Researcher: What is the target?

Modeller: A DUF4288 domain-containing protein from Clostridium, or possibly one domain of it. The site is mostly helical, with hydrophobic side chains lying next to charged ones. All structures and binding effects here are computed from modelled interfaces, not measured.

Researcher: The target sequence is MKTYKTWEVYKMLTENPTLKFKDEFGYCLMVVGKEFVMKDEEEDEDVVHNNIDDKWTLVQNPVDFMTAVKSGKKIKVEHEAIKHFELKCTSEYLTLFVVVEELGKNLDSISLREILTEGKFYIEE

The starting minibinder is NEELEELIEEIYEELDERLLATIESVAESYRAQSPKAGPEEEINAVVDALMEYIERARREMYERVNQ

Predicted structure:
């Protein structure tokens, strides 16, 4: 998973204030109005400090299956029917074929169709 | 067994490239045949083709690895 340094996060948020980043402890860094805001894991309270050495990951919004396919990039999937499975495709970004192969090995055709049509997909940056 | 691992990796790359091409072809063909259909009907056609592709791809991989 790609990580960013604190200075890169501030640069990216300046260029695109709709982004959101999370550090390894779950603290979030984002823009609210015109201010950089850091909140705790539950986004309840503002936190006043961050370190230049912190490592951040981009928080991404889910897309539908066809959008993920058309990206041509690695993807991962989230769906209630498989959240109790320990599948690689739910925690790692993988190529489309590998994702669908893993799902097909573990699910019947009805469940596979449900996940592909209703699942939340995430595209690797 | 490095030769086997390299063969499997090559096969996965080929199957992934062909899968993406297959999906694009199915989506394009569906839109041409059913121009009034909505996006939901297109995705169902793609899903059907995908499920058939996986079965053929598994058989192809088995045959190539065991030759």
């Amino acid at each position: 998973m790609k990580t960013y340094k604190t200075w890169e996060v501030y640069k990216m948020l300046t260029e695109n204030p709709t982004l959101k980043f999370k550090d390894e402890f779950g603290y979030c860094l984002m823009v609210v109005g015109k201010e950089f805001v850091m909140k705790d894991e539950e986004e309840d309270e503002d936190v006043v400090h961050n370190n230049i050495d912190d490592k951040w990951t981009l928080v991404q919004n889910p897309v539908d299956f066809m959008t993920a396919v058309k990206s041509g990039k690695k993807i991962k999937v989230e769906h209630e029917a498989i959240k109790h499975f320990e599948l690689k495709c739910t925690s790692e970004y993988l190529t489309l074929f590998v994702v669908v192969e893993e799902l097909g090995k573990n699910l019947d055709s009805i469940s596979l169709r449900e996940i592909l049509t209703e699942g939340k997909f995430y595209i690797e940056e | 067994n490095e030769e086997l691992e390299e063969l499997i990796e090559e096969i996965y790359e080929e199957l992934d490239e062909r899968l993406l091409a297959t999906i694009e072809s199915v989506a394009e063909s569906y839109r041409a045949q059913s121009p009034k259909a909505g996006p939901e009907e297109e995705i169902n056609a793609v899903v059907d083709a995908l499920m058939e592709y996986i079965e053929r791809a598994r058989r192809e991989m088995y045959e190539r690895v065991n030759q």

What's the likely effect of I54L, in the binder's second helix?

Modeller: Likely a gain in binding. Isoleucine rests against the target's V100, and leucine keeps that contact while also reaching F97. Branching farther from the backbone probably suits the space between them. I54L enters the reference, the best design so far.

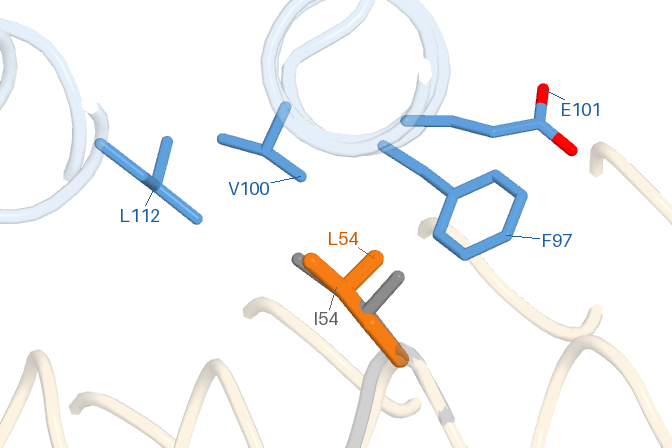
I54L with target F97, V100, E101 and L112, showing the old side chain in gray, the new in orange and the target's residues in blue. Only one of the repeated predictions is pictured each time, with dashes for its possible hydrogen bonds; a bond that most other predictions lack is treated as absent in the text.

Researcher: How does predicted affinity change with D16S, in the first helix?

Modeller: It falls sharply. Aspartate hydrogen-bonds to the target backbone at L96 and F97 and lies against F97. With serine, the binder has no reliable placement. A short, neutral side chain may be unable to replace those bonds, and D16 stays.

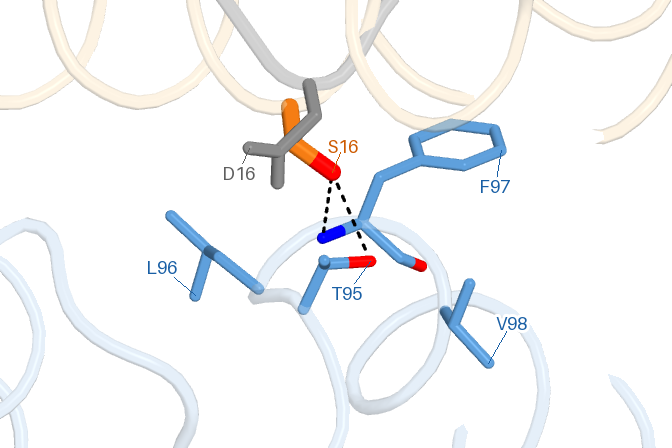
D16S with target T95, L96, F97 and V98.

Researcher: Does P39R, in the second helix, weaken the interaction?

Modeller: Yes, it is predicted to. Proline makes no lasting contact, whereas arginine forms a salt bridge with the target's D64. Meanwhile, the binder's L54 loses F97, which may offset the new charge pair. The reference keeps proline.

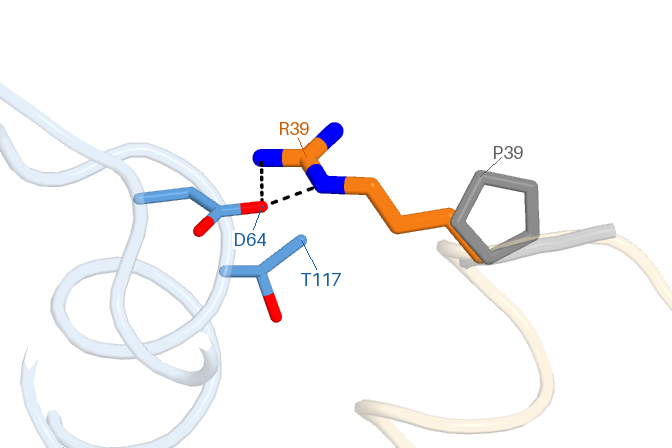
P39R with target D64 and T117.

Researcher: Relative to the reference, is Y12F, in the first helix, tighter or looser?

Modeller: Looser, by prediction. Tyrosine touches the target's F97, V98 and E101, and hydrogen-bonds to E101. Phenylalanine retains only F97. The hydroxyl appears to hold the ring across this patch, so Y12 remains.

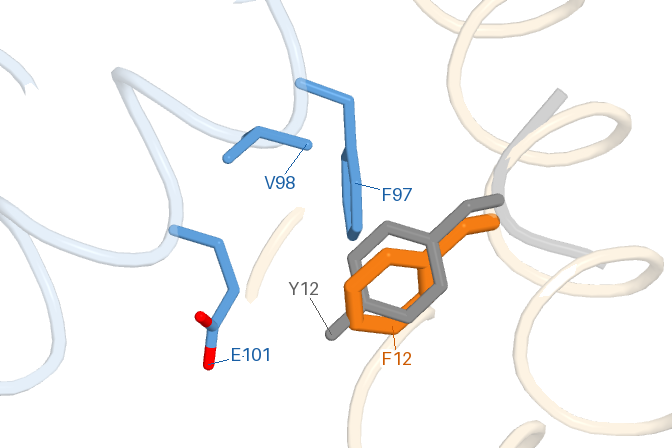
Y12F with target F97, V98 and E101.

Researcher: What's the likely effect of I43M, in the second helix?

Modeller: Likely stronger binding. Isoleucine meets the target's F65, M66 and T117, and methionine only F65 and M66. The contacts alone don't explain the gain, though a flexible chain might settle better there. The edit is carried forward.

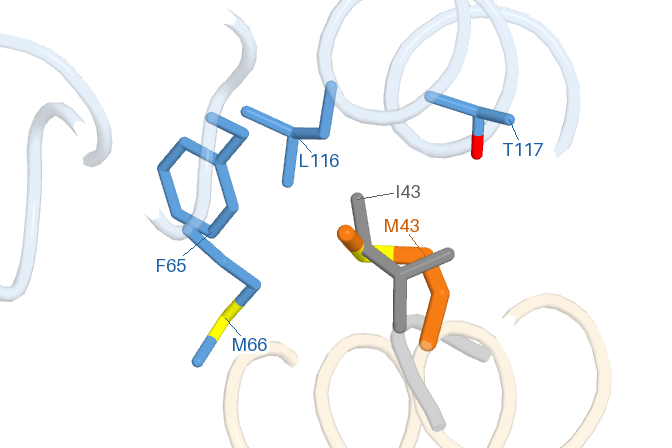
I43M with target F65, M66, L116 and T117.

Researcher: What happens to predicted affinity with L50I, farther along that helix?

Modeller: It rises. Both side chains sit against the target's F65 and V100, but the binder's N44 now hydrogen-bonds to the target's R113. The changed shape may subtly reseat the helix. L50I joins I54L+I43M in the reference.

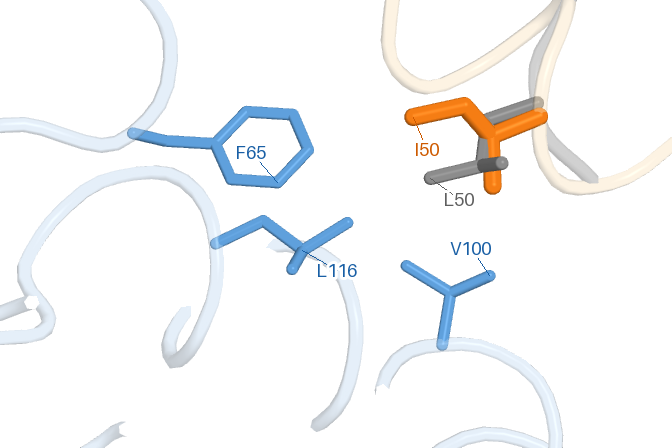
L50I with target F65, V100 and L116.

Researcher: Does D16I weaken the interaction?

Modeller: Yes, the prediction is far weaker, and no dependable bound arrangement emerges. Isoleucine's side chain cannot make aspartate's hydrogen bonds to the target backbone at L96 and F97. Together with serine, this suggests that neither a small polar group nor hydrophobic bulk can stand in for the carboxylate. D16 stays.

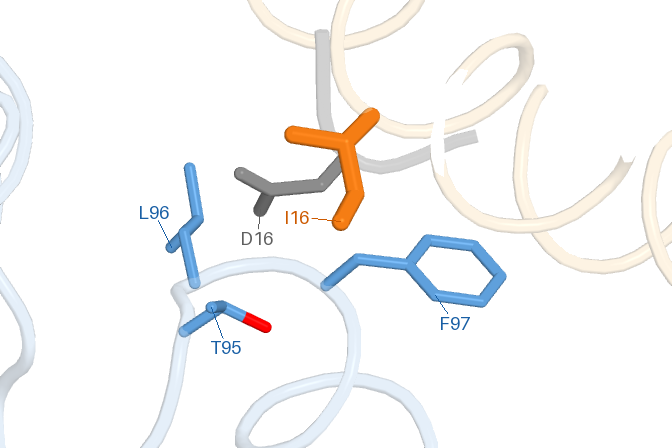
D16I with target T95, L96 and F97.

Researcher: Is P39R tighter or looser when made on the current reference?

Modeller: Neither, as predicted affinity about matches it. This time arginine, like proline, finds no steady partner. The earlier bridge to the target's D64 therefore seems unreliable, and the edit is left out.

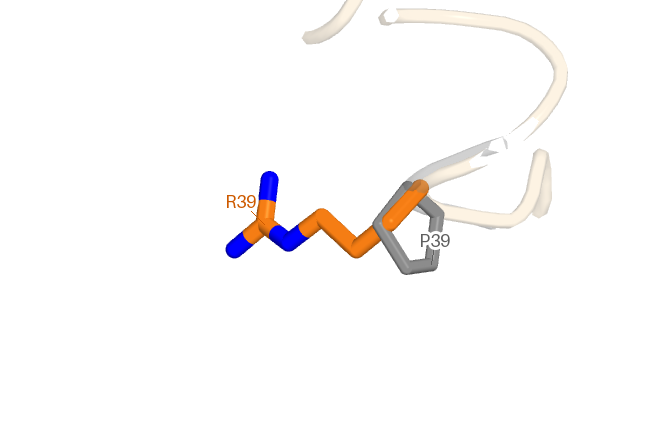
P39R, with no target residue near enough to draw.

Researcher: What's the likely effect of M61F, late in the second helix?

Modeller: Likely no real change. Neither residue engages the target consistently, so the aromatic ring presumably has nothing to cover. The reference is unchanged.

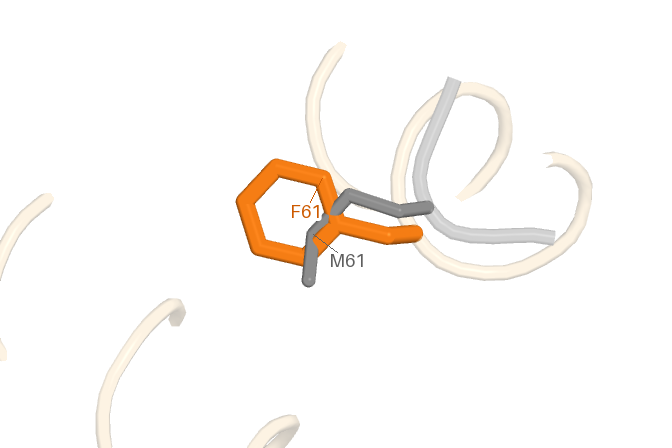
M61F, with no target residue near enough to draw.

Researcher: How does predicted affinity respond to E24I, in the first helix?

Modeller: It holds about steady. Neither glutamate nor isoleucine keeps in touch with the target. The binder's neighbouring I23 picks up the target's F65, with no evident benefit, and E24 is retained.

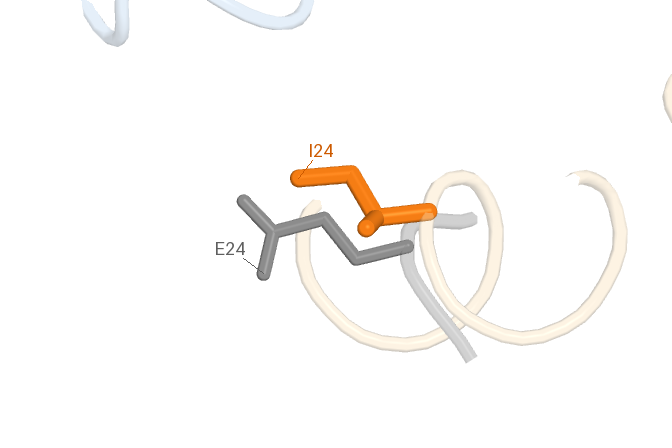
E24I, with no target residue near enough to draw.

Researcher: Does Y53W, in the second helix, weaken the interaction?

Modeller: Yes, in the model it does. Either ring lies against the target's F97, but with tryptophan the binder's Y12 loses its hydrogen bond to E101, I23 leaves M66 and M43 leaves F65. The larger ring may push the binder out of register, so tyrosine stays.

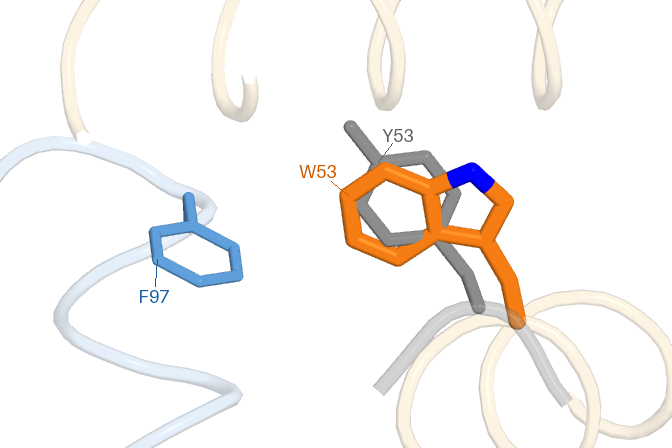
Y53W with target F97.

Researcher: Is L19Q, in the first helix, tighter or looser than the reference?

Modeller: Much looser, as predicted. Glutamine keeps leucine's contacts with the target's L96 and F97 and adds a hydrogen bond to F97's backbone. However, the binder's L20 loses L96, I23 loses M66 and M43 loses F65. Its E42 gains M66 and a salt bridge to the target's K70, while its R31 approaches that same positive charge. A polar group in this hydrophobic patch seems to shift the whole interface. The edit is dropped.

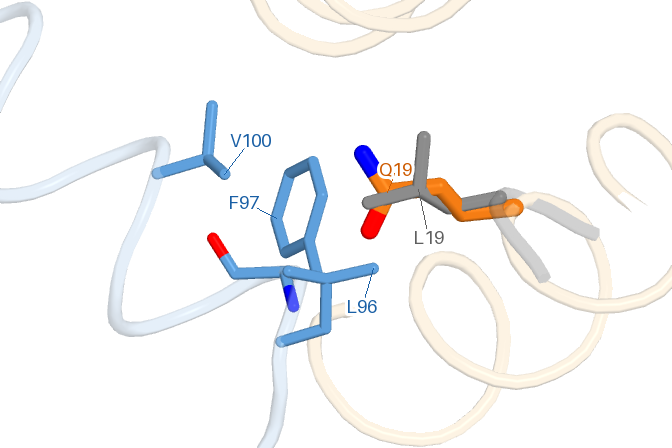
L19Q with target L96, F97 and V100.

Researcher: What's the likely effect of L19R?

Modeller: Likely a large loss in binding. Arginine holds the target's F97 but gives up L96. The binder's Y12 comes off F97 and V98, L15 comes off F97, and R31 again nears the target's K70. New contacts from I23 to F97 and E42 to M66 apparently don't compensate. Both substitutions point to a need for a nonpolar side chain, and L19 remains.

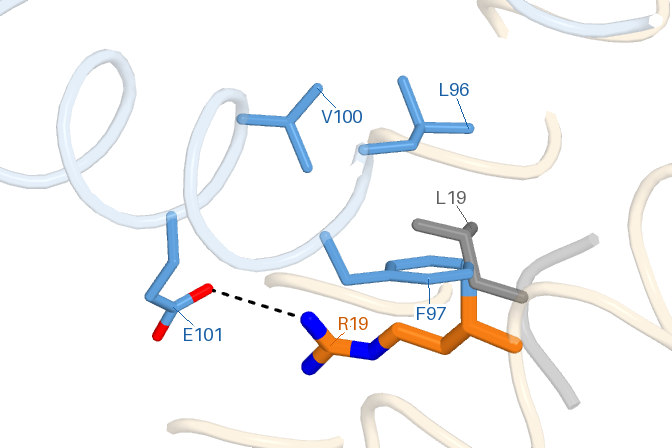
L19R with target L96, F97, V100 and E101.

Researcher: What does I50E do to predicted affinity?

Modeller: It falls steeply. Isoleucine nestles against the target's F65 and V100, whereas the glutamate variant cannot be placed with confidence. Burying a charge among these hydrophobic residues is probably too costly. The reference keeps I50.

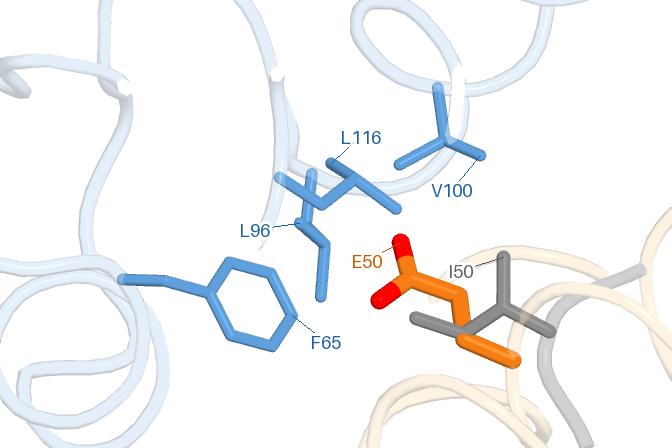
I50E with target F65, L96, V100 and L116.

Researcher: Does I23N, in the first helix, weaken the interaction?

Modeller: Yes, greatly, according to the prediction. Isoleucine covers the target's M66 and V69, while asparagine only grazes V69 and L96. The binder also loses Y12's hydrogen bond to E101, L20's contact with L96 and M43's with F65. It gains contacts elsewhere, including a hydrogen bond from R58 to the target's G104 backbone, but these seem a poor trade for hydrophobic packing. I23 stays.

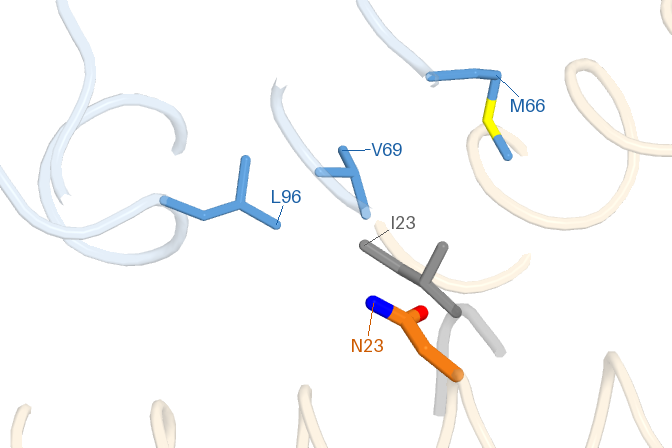
I23N with target M66, V69 and L96.

Researcher: Is M43E tighter or looser than the reference?

Modeller: Neither, with predicted affinity about level. Glutamate keeps the target's M66 and trades F65 for T117. The binder's I23 loses M66, N44 loses its bond to R113, and R31 nears the target's K70, while E42 gains M66 and a salt bridge to K70. These shifts may cancel out. The position tolerates a charge, but methionine is kept.

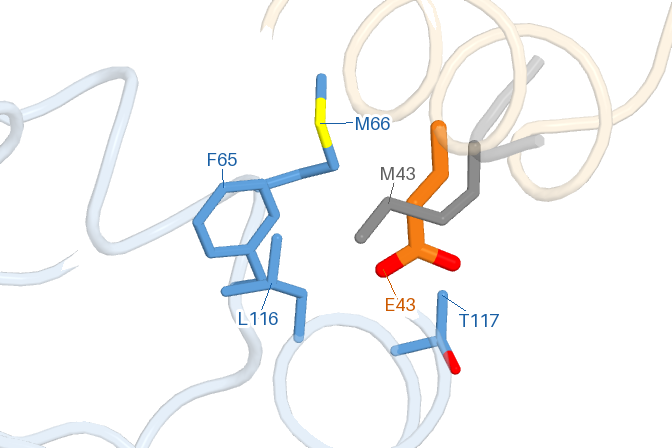
M43E with target F65, M66, L116 and T117.

Researcher: Which design is best overall?

Modeller: I43M+L50I+I54L, which is predicted to bind far better than the start, with a confidently modelled interface. Its sequence is NEELEELIEEIYEELDERLLATIESVAESYRAQSPKAGPEEEMNAVVDAIMEYLERARREMYERVNQ

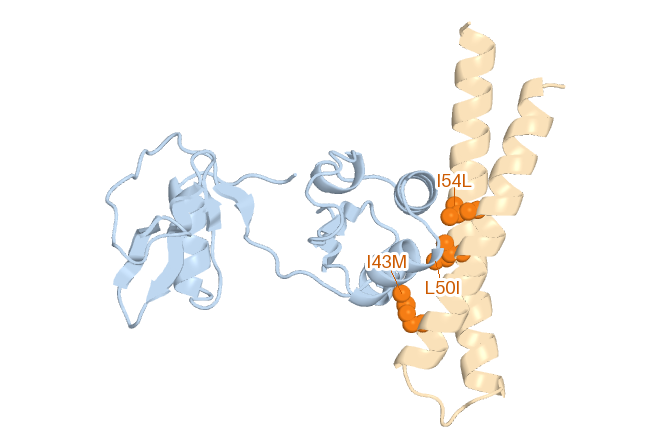
The final complex, with the target pale blue, the binder pale orange and side chains that differ from the start as orange spheres.

Researcher: What does this target want from a binder?

Modeller: The predictions favor close hydrophobic packing around the target's F97, L96 and V100, extending to F65, M66 and V69. On the binder, that means leucine at 19 and 54, isoleucine at 23 and 50, and tyrosine at 53. Methionine does better than isoleucine at 43, although glutamate is about as good there.

They also favor specific polar anchors: the binder's D16 against the target backbone at L96 and F97, and its Y12 hydroxyl against E101. The binder's N44 and D48 pair with the target's R113, and its V47 and M51 rest on L116 and L112 respectively, but no trial edits those positions.

The predictions argue against polar or charged side chains at binder positions 19, 23 and 50, tryptophan at 53, and giving up D16 or the Y12 hydroxyl. The edits at 24, 39 and 61, away from the main contacts, bring no predicted gain, and a new salt bridge or hydrogen bond appears to count for little when the central packing slips.